# A minibinder around a tyrosine of a DUF1890 protein

A tyrosine, offering a broad aromatic ring from one of the target's helices, was the most distinctive residue of this site on a DUF1890 domain-containing protein from Methanomicrobiales. The starting design was a 69-residue minibinder. All structures and outcomes here were computed rather than measured, with each change in binding reflecting how a structure prediction model rated that variant's interface.

Target sequence: MPDSQPETRYKTNEKNDPMPGSAEPKSATLLLGCPEVPVQMAIALYMAHRLQKQGTEVLATGNPSVLNLLKVSDPEKRYLPQMIVLERCIGEVVEKKGICDLCEVFAHNDASIQYAGTMRYLLPGTRLVLVVFGRAPEVLAETITFPCEKIVEKAVHNPMQLKMKINGVFGWAASRT

Starting binder: MEELLKGFTKKQKKIALKILKIFKKEFKEQGNSPTKQAKNALRIALIYSAGIPEEEIDKVFDKIWDKLQ

Folding the sequences together gives this model.
Amino acid sequence: MPDSQPETRYKTNEKNDPMPGSAEPKSATLLLGCPEVPVQMAIALYMAHRLQKQGTEVLATGNPSVLNLLKVSDPEKRYLPQMIVLERCIGEVVEKKGICDLCEVFAHNDASIQYAGTMRYLLPGTRLVLVVFGRAPEVLAETITFPCEKIVEKAVHNPMQLKMKINGVFGWAASRT
Amino acid sequence: MEELLKGFTKKQKKIALKILKIFKKEFKEQGNSPTKQAKNALRIALIYSAGIPEEEIDKVFDKIWDKLQ
Repeated sequence: MPDSQPETRYKTNEKNDPMPGSAEPKSATLLLGCPEVPVQMAIALYMAHRLQKQGTEVLATGNPSVLNLLKVSDPEKRYLPQMIVLERCIGEVVEKKGICDLCEVFAHNDASIQYAGTMRYLLPGTRLVLVVFGRAPEVLAETITFPCEKIVEKAVHNPMQLKMKINGVFGWAASRT
Repeated sequence: MEELLKGFTKKQKKIALKILKIFKKEFKEQGNSPTKQAKNALRIALIYSAGIPEEEIDKVFDKIWDKLQ
């Protein structure tokens, strides 16, 4: 594909390769979708870990069901110390209180794409990365009409191929696990 | 626009107008006609942030969208 679209001003990864030593975000918002696909939790906790390890402040958001699942999965809040429901997150973004350098959206269905679109328009200066996963992520990714970076990989139960692609985009060294 | 929002509370109108200003600025700066996904993004912002019930926003949303264009 050619370079980034000239008529858009949204940050995209098409211009800036994910290289070691690229500007690391100071803050990131992880927007999780409905917890229907098992791999989402593992990948979300993994990304939170890698971001925090590099010094990024991480906020998780989503509906109450996914946030309750995160709380059970991370009882000592080692990976995700800050969680707010999606309505609060969007409200804070509108009030210019929730601006972040990176917004990562986990997308396995159309609802998640719609939330990503809302964040795109509310956060025009933020790097927006969609992790498109699930059973048929290529079909879902083709529906996206707003500018964003996309990491597309089939993943339902096995996180390893998706994890490898995420590492490549963010310049994270592979781990044994 | 004020006329379309008359059925909402003062707080809802204040937040909704702020959201509409943000989206209008972004549509203008993009220079393209907004897509269906952009329309949905605005709808979600109004429901979630302004606290307007989905059924109430849907009564007037198409008119809000048309006026924003």

The tyrosine, target Y121, lay against F23 and F27 of the binder's helix 2 and A38 of its helix 3. To one side, binder T35 and Q37 hydrogen-bonded to the target loop around T145. To the other, binder Y48 and S49 rested on target I90. Each trial mutated the parent, meaning the best binder so far.

## The helical face around target V94 and T118

Trial 1, I19->V, made predicted binding stronger. The smaller side chain in helix 2 still touched target V94, which gained a contact with binder S49 and lost one with binder K18. Removing a methyl group may have let the helices settle differently around V94. This variant became the parent.

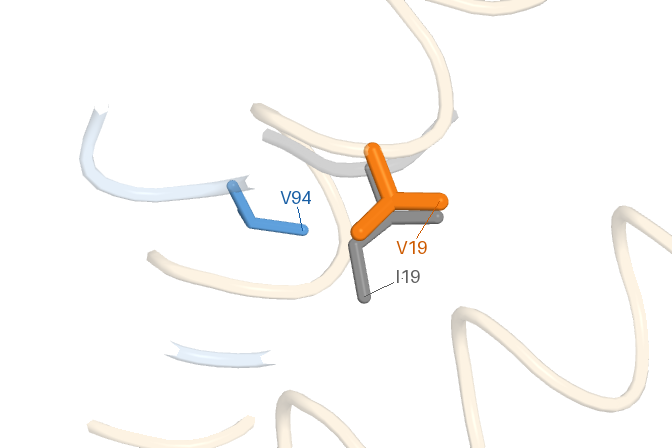
I19->V beside target V94, with the old side chain gray, the new one orange and the target's residues blue. In every panel, a dashed line is a polar contact in that particular model; the text goes by what most predictions agree on, which may be fewer bonds.

In trial 2, F23->M + Y48->T left predicted binding far weaker. Methionine kept the contacts with target Y121 and L122. Threonine, on helix 3, still met target E87 and I90 but no longer reached L86 or Y115, the tyrosine's hydrogen-bond partner. Its shorter reach was a plausible cause, although the loss of the ring at position 23 could also have mattered.

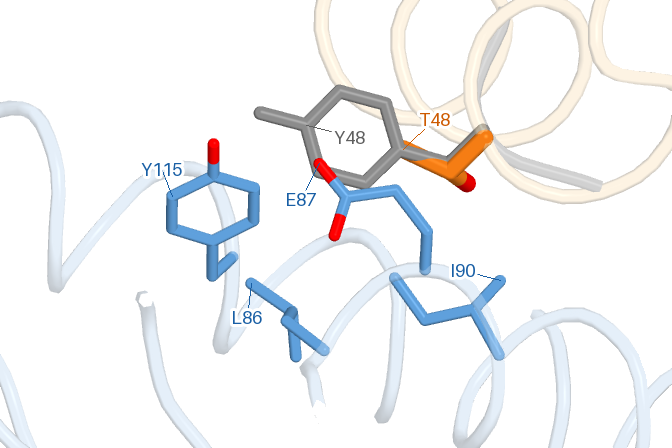
Y48->T with target L86, E87, I90 and Y115.

Predicted binding was also far weaker with F23->A + A41->L in trial 3. In the parent, F23 had covered target Y121 and L122, while A41 on helix 3 sat close against target G117, T118 and Y121. The variant could not be placed reliably, so a cavity at 23 and crowding at 41 remained conjectures.

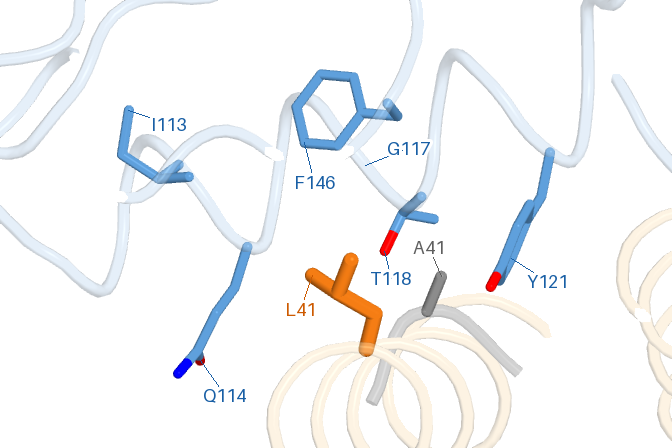
A41->L among target Q114, G117, T118 and Y121.

Trial 4 combined A41->N + Y48->M and gave stronger predicted binding. Asparagine kept the alanine's contacts and added hydrogen bonds to the backbone and side chain of target Q114, to which binder N40 now bonded as well. Methionine gave up the hydrogen bond to target Y115 but lay against the same residues as the tyrosine. An amide with polar partners and a long, flexible nonpolar chain could each have helped, and both were carried forward.

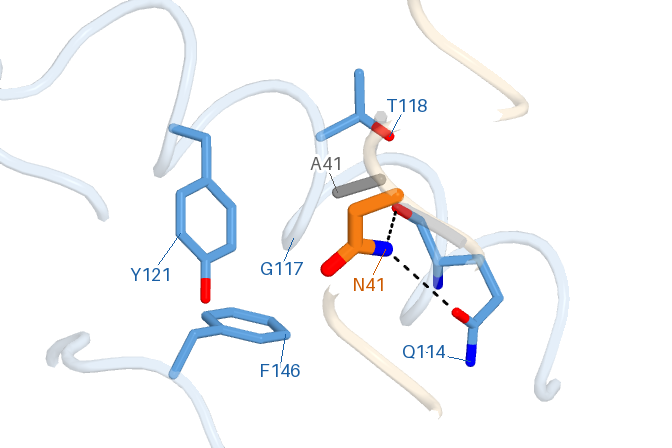
A41->N with target Q114, G117, T118, Y121 and F146.

## The flanks of target Y121

A38->I alone, in trial 5, made predicted binding far weaker. Isoleucine touched target Y121 as alanine had, but binder T35 lost its hydrogen bond to target T145. The branched side chain probably needed more room than the ring allowed and displaced the nearby binder loop.

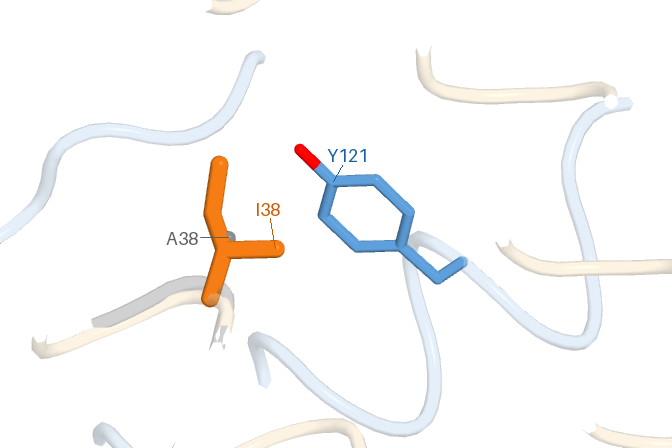
A38->I against target Y121.

Trial 6, T35->I + S49->W, likewise gave far weaker predicted binding, and no dependable arrangement of the complex emerged. Isoleucine lacked the hydroxyl that had bonded to target T145, and tryptophan may have been too bulky for the serine's place against target I90 and V94.

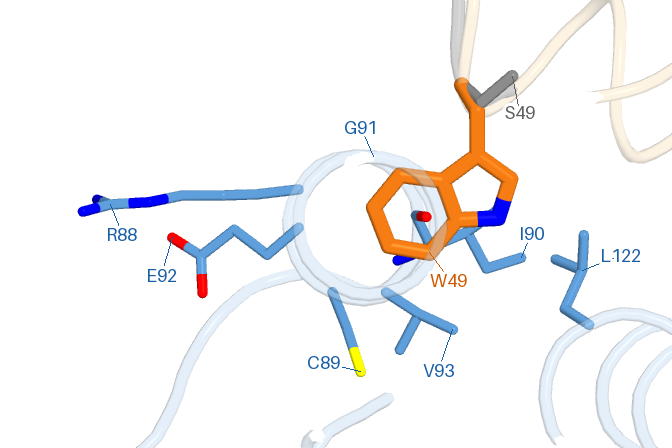
S49->W, laid onto the parent's pose, near target I90, G91 and L122.

With E26->W + N41->T in trial 7, predicted binding became far weaker. E26, on helix 2, had rested against target Y121 and P124, and N41 had bonded to target Q114. The new pose was too uncertain to show whether the large indole, the missing amide or both were responsible.

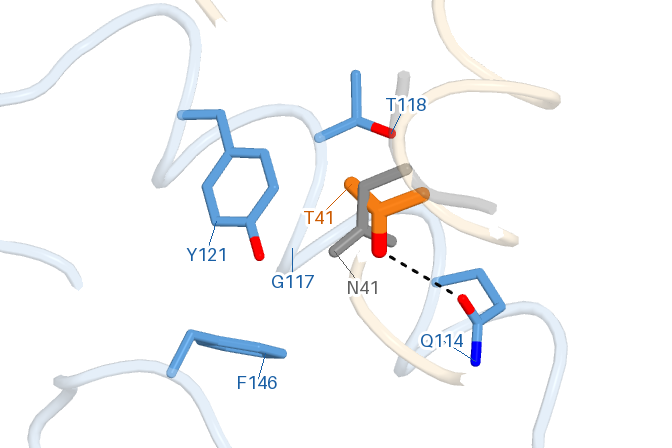
N41->T near target Q114, G117 and T118.

Trial 8 introduced E26->R + N32->L, and predicted binding grew stronger. Arginine kept the contacts with target Y121 and P124, formed a salt bridge with target D17 and hydrogen-bonded to the backbone of target R120 and Y121, despite the nearby positive charge of R120. In the binder's loop, leucine settled on target Y121 and P147, where asparagine had lacked a steady partner, and binder S33 gained a backbone hydrogen bond to Y121. Enclosing the tyrosine more fully probably explained the joint gain, and this variant became the parent.

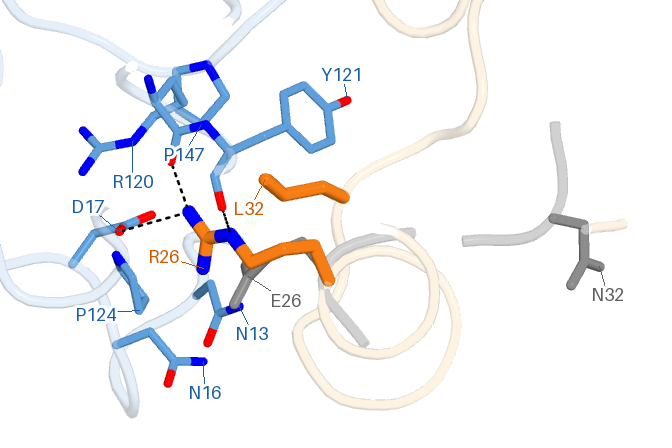
E26->R + N32->L with target D17, R120, Y121, P124 and P147.

F23->W + E29->H made predicted binding far weaker in trial 9. Tryptophan added target T118 to the phenylalanine's contacts, but binder R26 lost its links to target D17 and the R120 backbone. Binder position 29 had no lasting contact before or after, which suggested that the larger ring had disturbed the seating of helix 2.

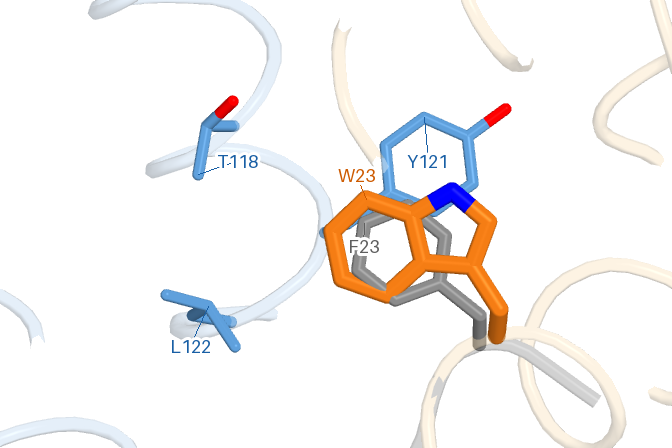
F23->W with target T118, Y121 and L122.

Trial 10 paired F23->W + T35->H, again with far weaker predicted binding. The tryptophan made the same contacts, binder R26 lost the same links, and histidine failed to replace the threonine's hydrogen bond to target T145. The repetition cast suspicion on tryptophan, though it was never tested alone.

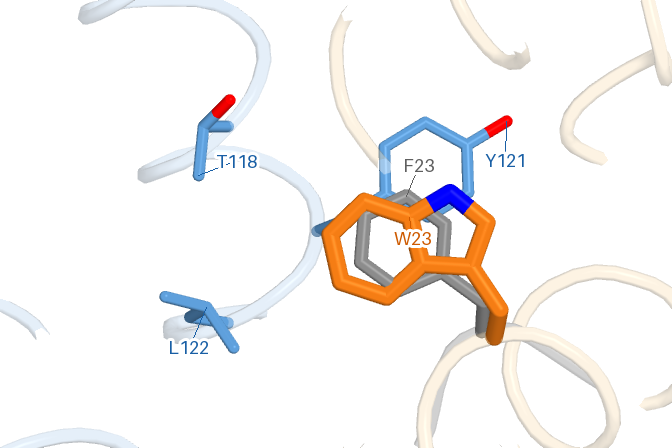
F23->W in trial 10, beside target T118, Y121 and L122.

Far weaker predicted binding followed R26->K + Q37->S in trial 11. Lysine preserved the charge but kept only the contact with target Y121, perhaps because it lacked arginine's broad array of hydrogen-bond donors. Serine still bonded to target T145 but fell short of F146 and the backbone of T143 and T145. Either loss could have been costly.

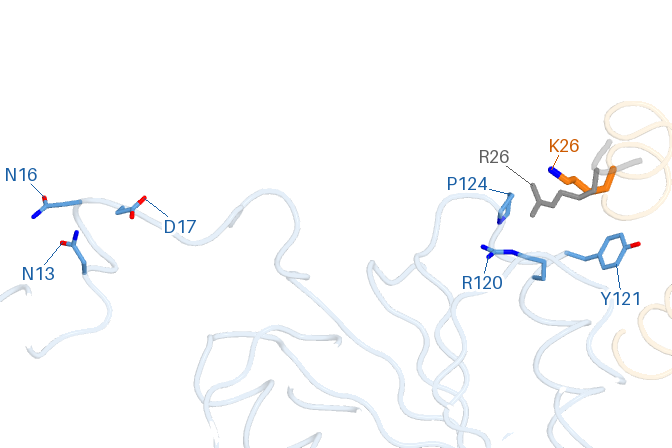
R26->K with target D17, R120, Y121 and P124.

## The patch around target I90 and Y115

Trial 12, N41->A + M48->Y, restored two starting residues and weakened predicted binding. Tyrosine regained its hydrogen bond to target Y115, while alanine forfeited those to target Q114. In agreement with trial 4, the asparagine and methionine were preferred as a pair.

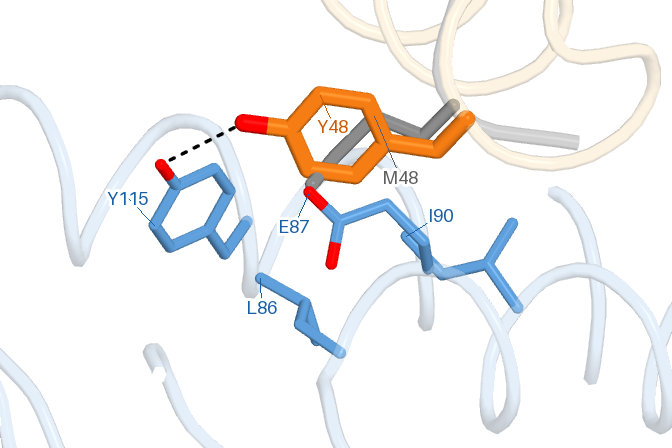
M48->Y among target L86, E87, I90 and Y115.

Predicted binding was weaker after R26->M + I44->T in trial 13. Methionine lay on target Y121 and P124 without the arginine's polar bonds. On helix 3, isoleucine had spanned target Q114, Y115 and T118, whereas threonine bonded to Q114 and touched Y115 but left T118. Binder N40 also lost its bond to Q114, so the new hydrogen bond apparently did not repay the losses.

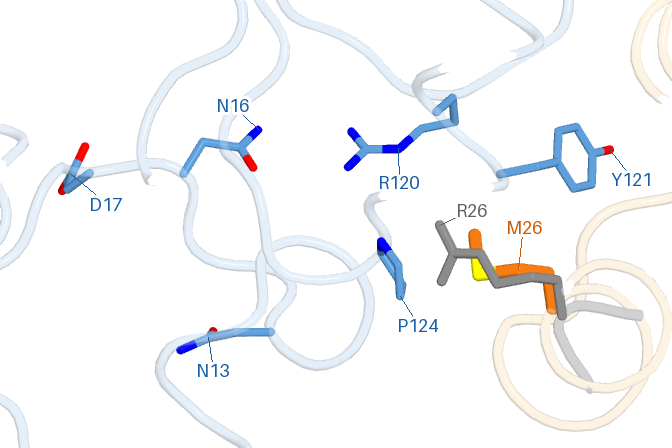
R26->M near target D17, R120, Y121 and P124.

In trial 14, Q30->D + S49->A left predicted binding essentially unchanged. Alanine met target I90 and V94 just as serine had, suggesting that the hydroxyl was dispensable. In the binder's loop, aspartate gave up target N16 and only grazed target P124. Binder R26 lost its salt bridge to target D17, so that bridge alone seemed unlikely to explain the declines in other trials. The parent was retained.

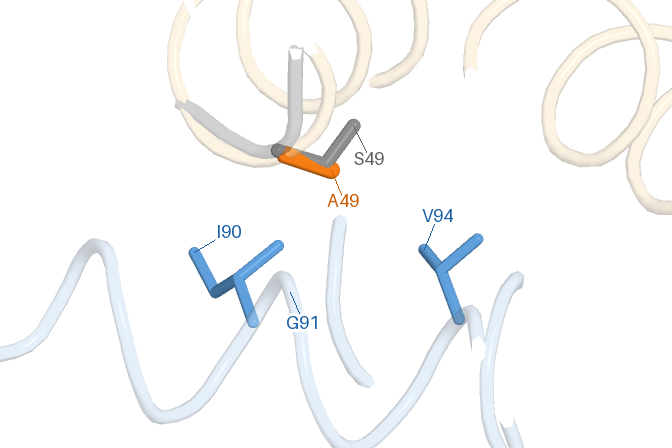
S49->A with target I90, G91 and V94.

Trial 15, F27->M + S49->A, gave weaker predicted binding. Both positions kept their partners, but the bonds from binder S33 to target Y121 and from binder R26 to target D17 disappeared. Since the alanine had been tolerated in trial 14, the likelier cause was the removal of an aromatic ring from beside Y121.

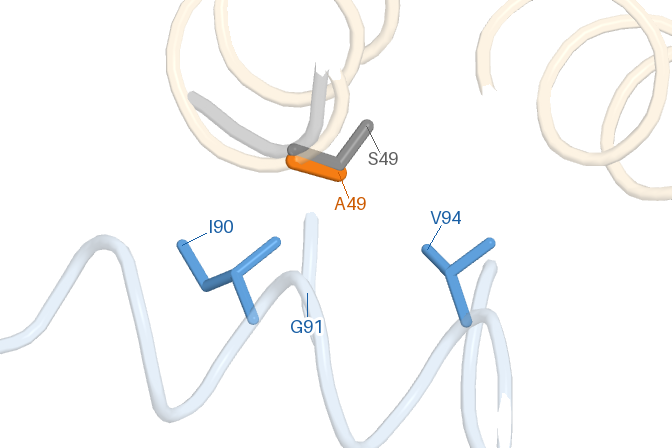
S49->A in trial 15, beside target I90, G91 and V94.

## Between target Y121 and the T145 loop

G31->L + Q37->T made predicted binding far weaker in trial 16. Binder loop position 31 held no steady contact in either form. Threonine merely brushed target T145, losing the glutamine's hydrogen bonds and its contact with target F146. Like serine, it was probably too short, although replacing a flexible glycine may also have strained the loop.

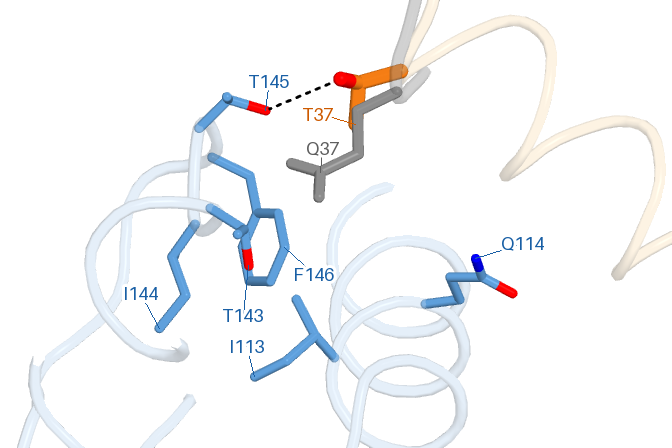
Q37->T with target T143, I144, T145 and F146.

For Q30->L + A38->V, in trial 17, predicted binding was far weaker too. Leucine traded target N16 for Y121, valine stayed against that same ring, and binder R26 lost its links to target D17 and the R120 backbone. The result fitted the crowding at position 38 inferred in trial 5, without excluding a role for leucine.

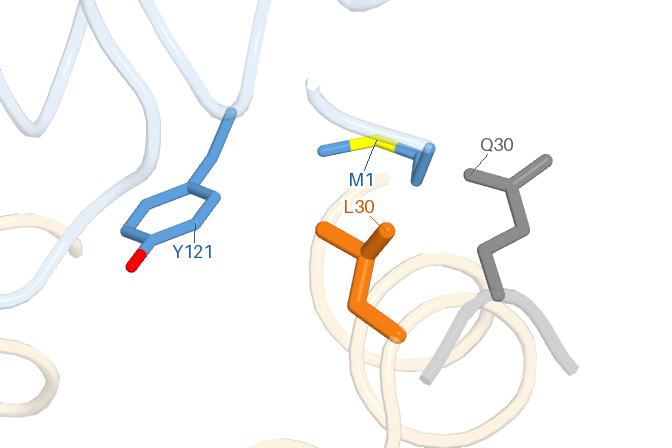
Q30->L with target M1 and Y121, the parent binder laid onto the new pose.

Trial 18, A16->G + N41->I, weakened predicted binding. Isoleucine spread over target Q114, G117, T118, Y121 and F146 but could not make the amide's hydrogen bonds to Q114. Wider nonpolar contact seemed a poor substitute, though glycine at binder position 16, which had no steady target partner, could also have loosened helix 2.

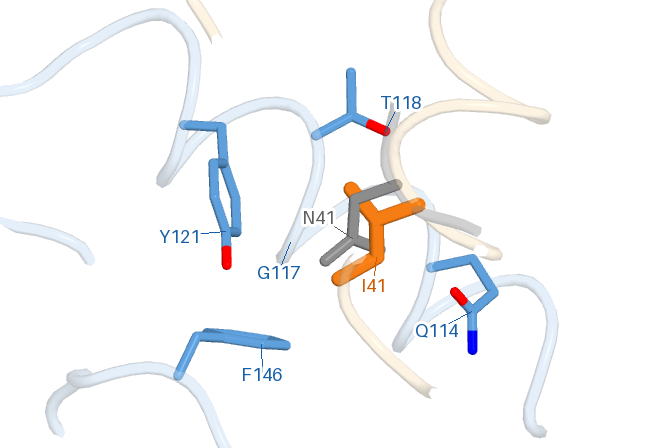
N41->I among target Q114, G117, T118, Y121 and F146.

## The whole interface

The best design came from trial 8 and carried I19->V + E26->R + N32->L + A41->N + Y48->M. Its predicted binding was far stronger than that of the starting binder, and its interface was modelled with confidence.

Final binder: MEELLKGFTKKQKKIALKVLKIFKKRFKEQGLSPTKQAKNNLRIALIMSAGIPEEEIDKVFDKIWDKLQ

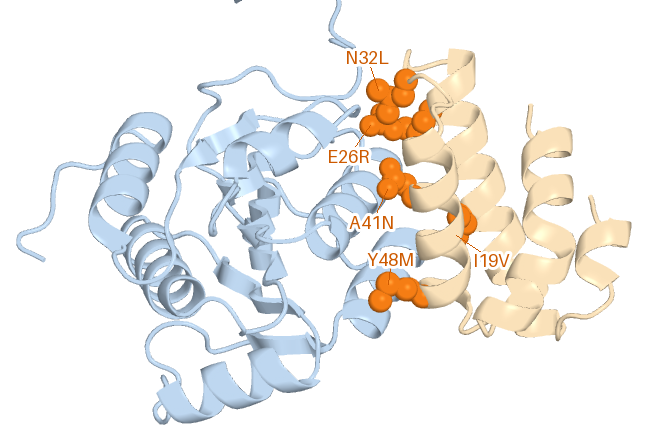
The final complex, with the target pale blue, the binder pale orange and the side chains that differ from the start as orange spheres.

The predictions favored a binder that surrounded target Y121 without crowding it: phenylalanines at 23 and 27, leucine at 32, a small alanine at 38, and arginine at 26 to reach the target backbone. Beside that cluster they favored polar side chains of suitable length, with binder T35 and Q37 bonding to the target's T145 loop and binder N41 to target Q114. Along the target's helices, they favored valine at 19, isoleucine at 44, a long methionine at 48 and a small serine or alanine at 49.

The changes to avoid, by the same predictions, were branched residues at 38, tryptophan at 23 or 49, shortened side chains at 37 or 48, and loss of the hydrogen-bonding groups at 26, 35 and 41. Only positions 19 and 38 were mutated alone, so the other preferences remained inferences from paired mutations.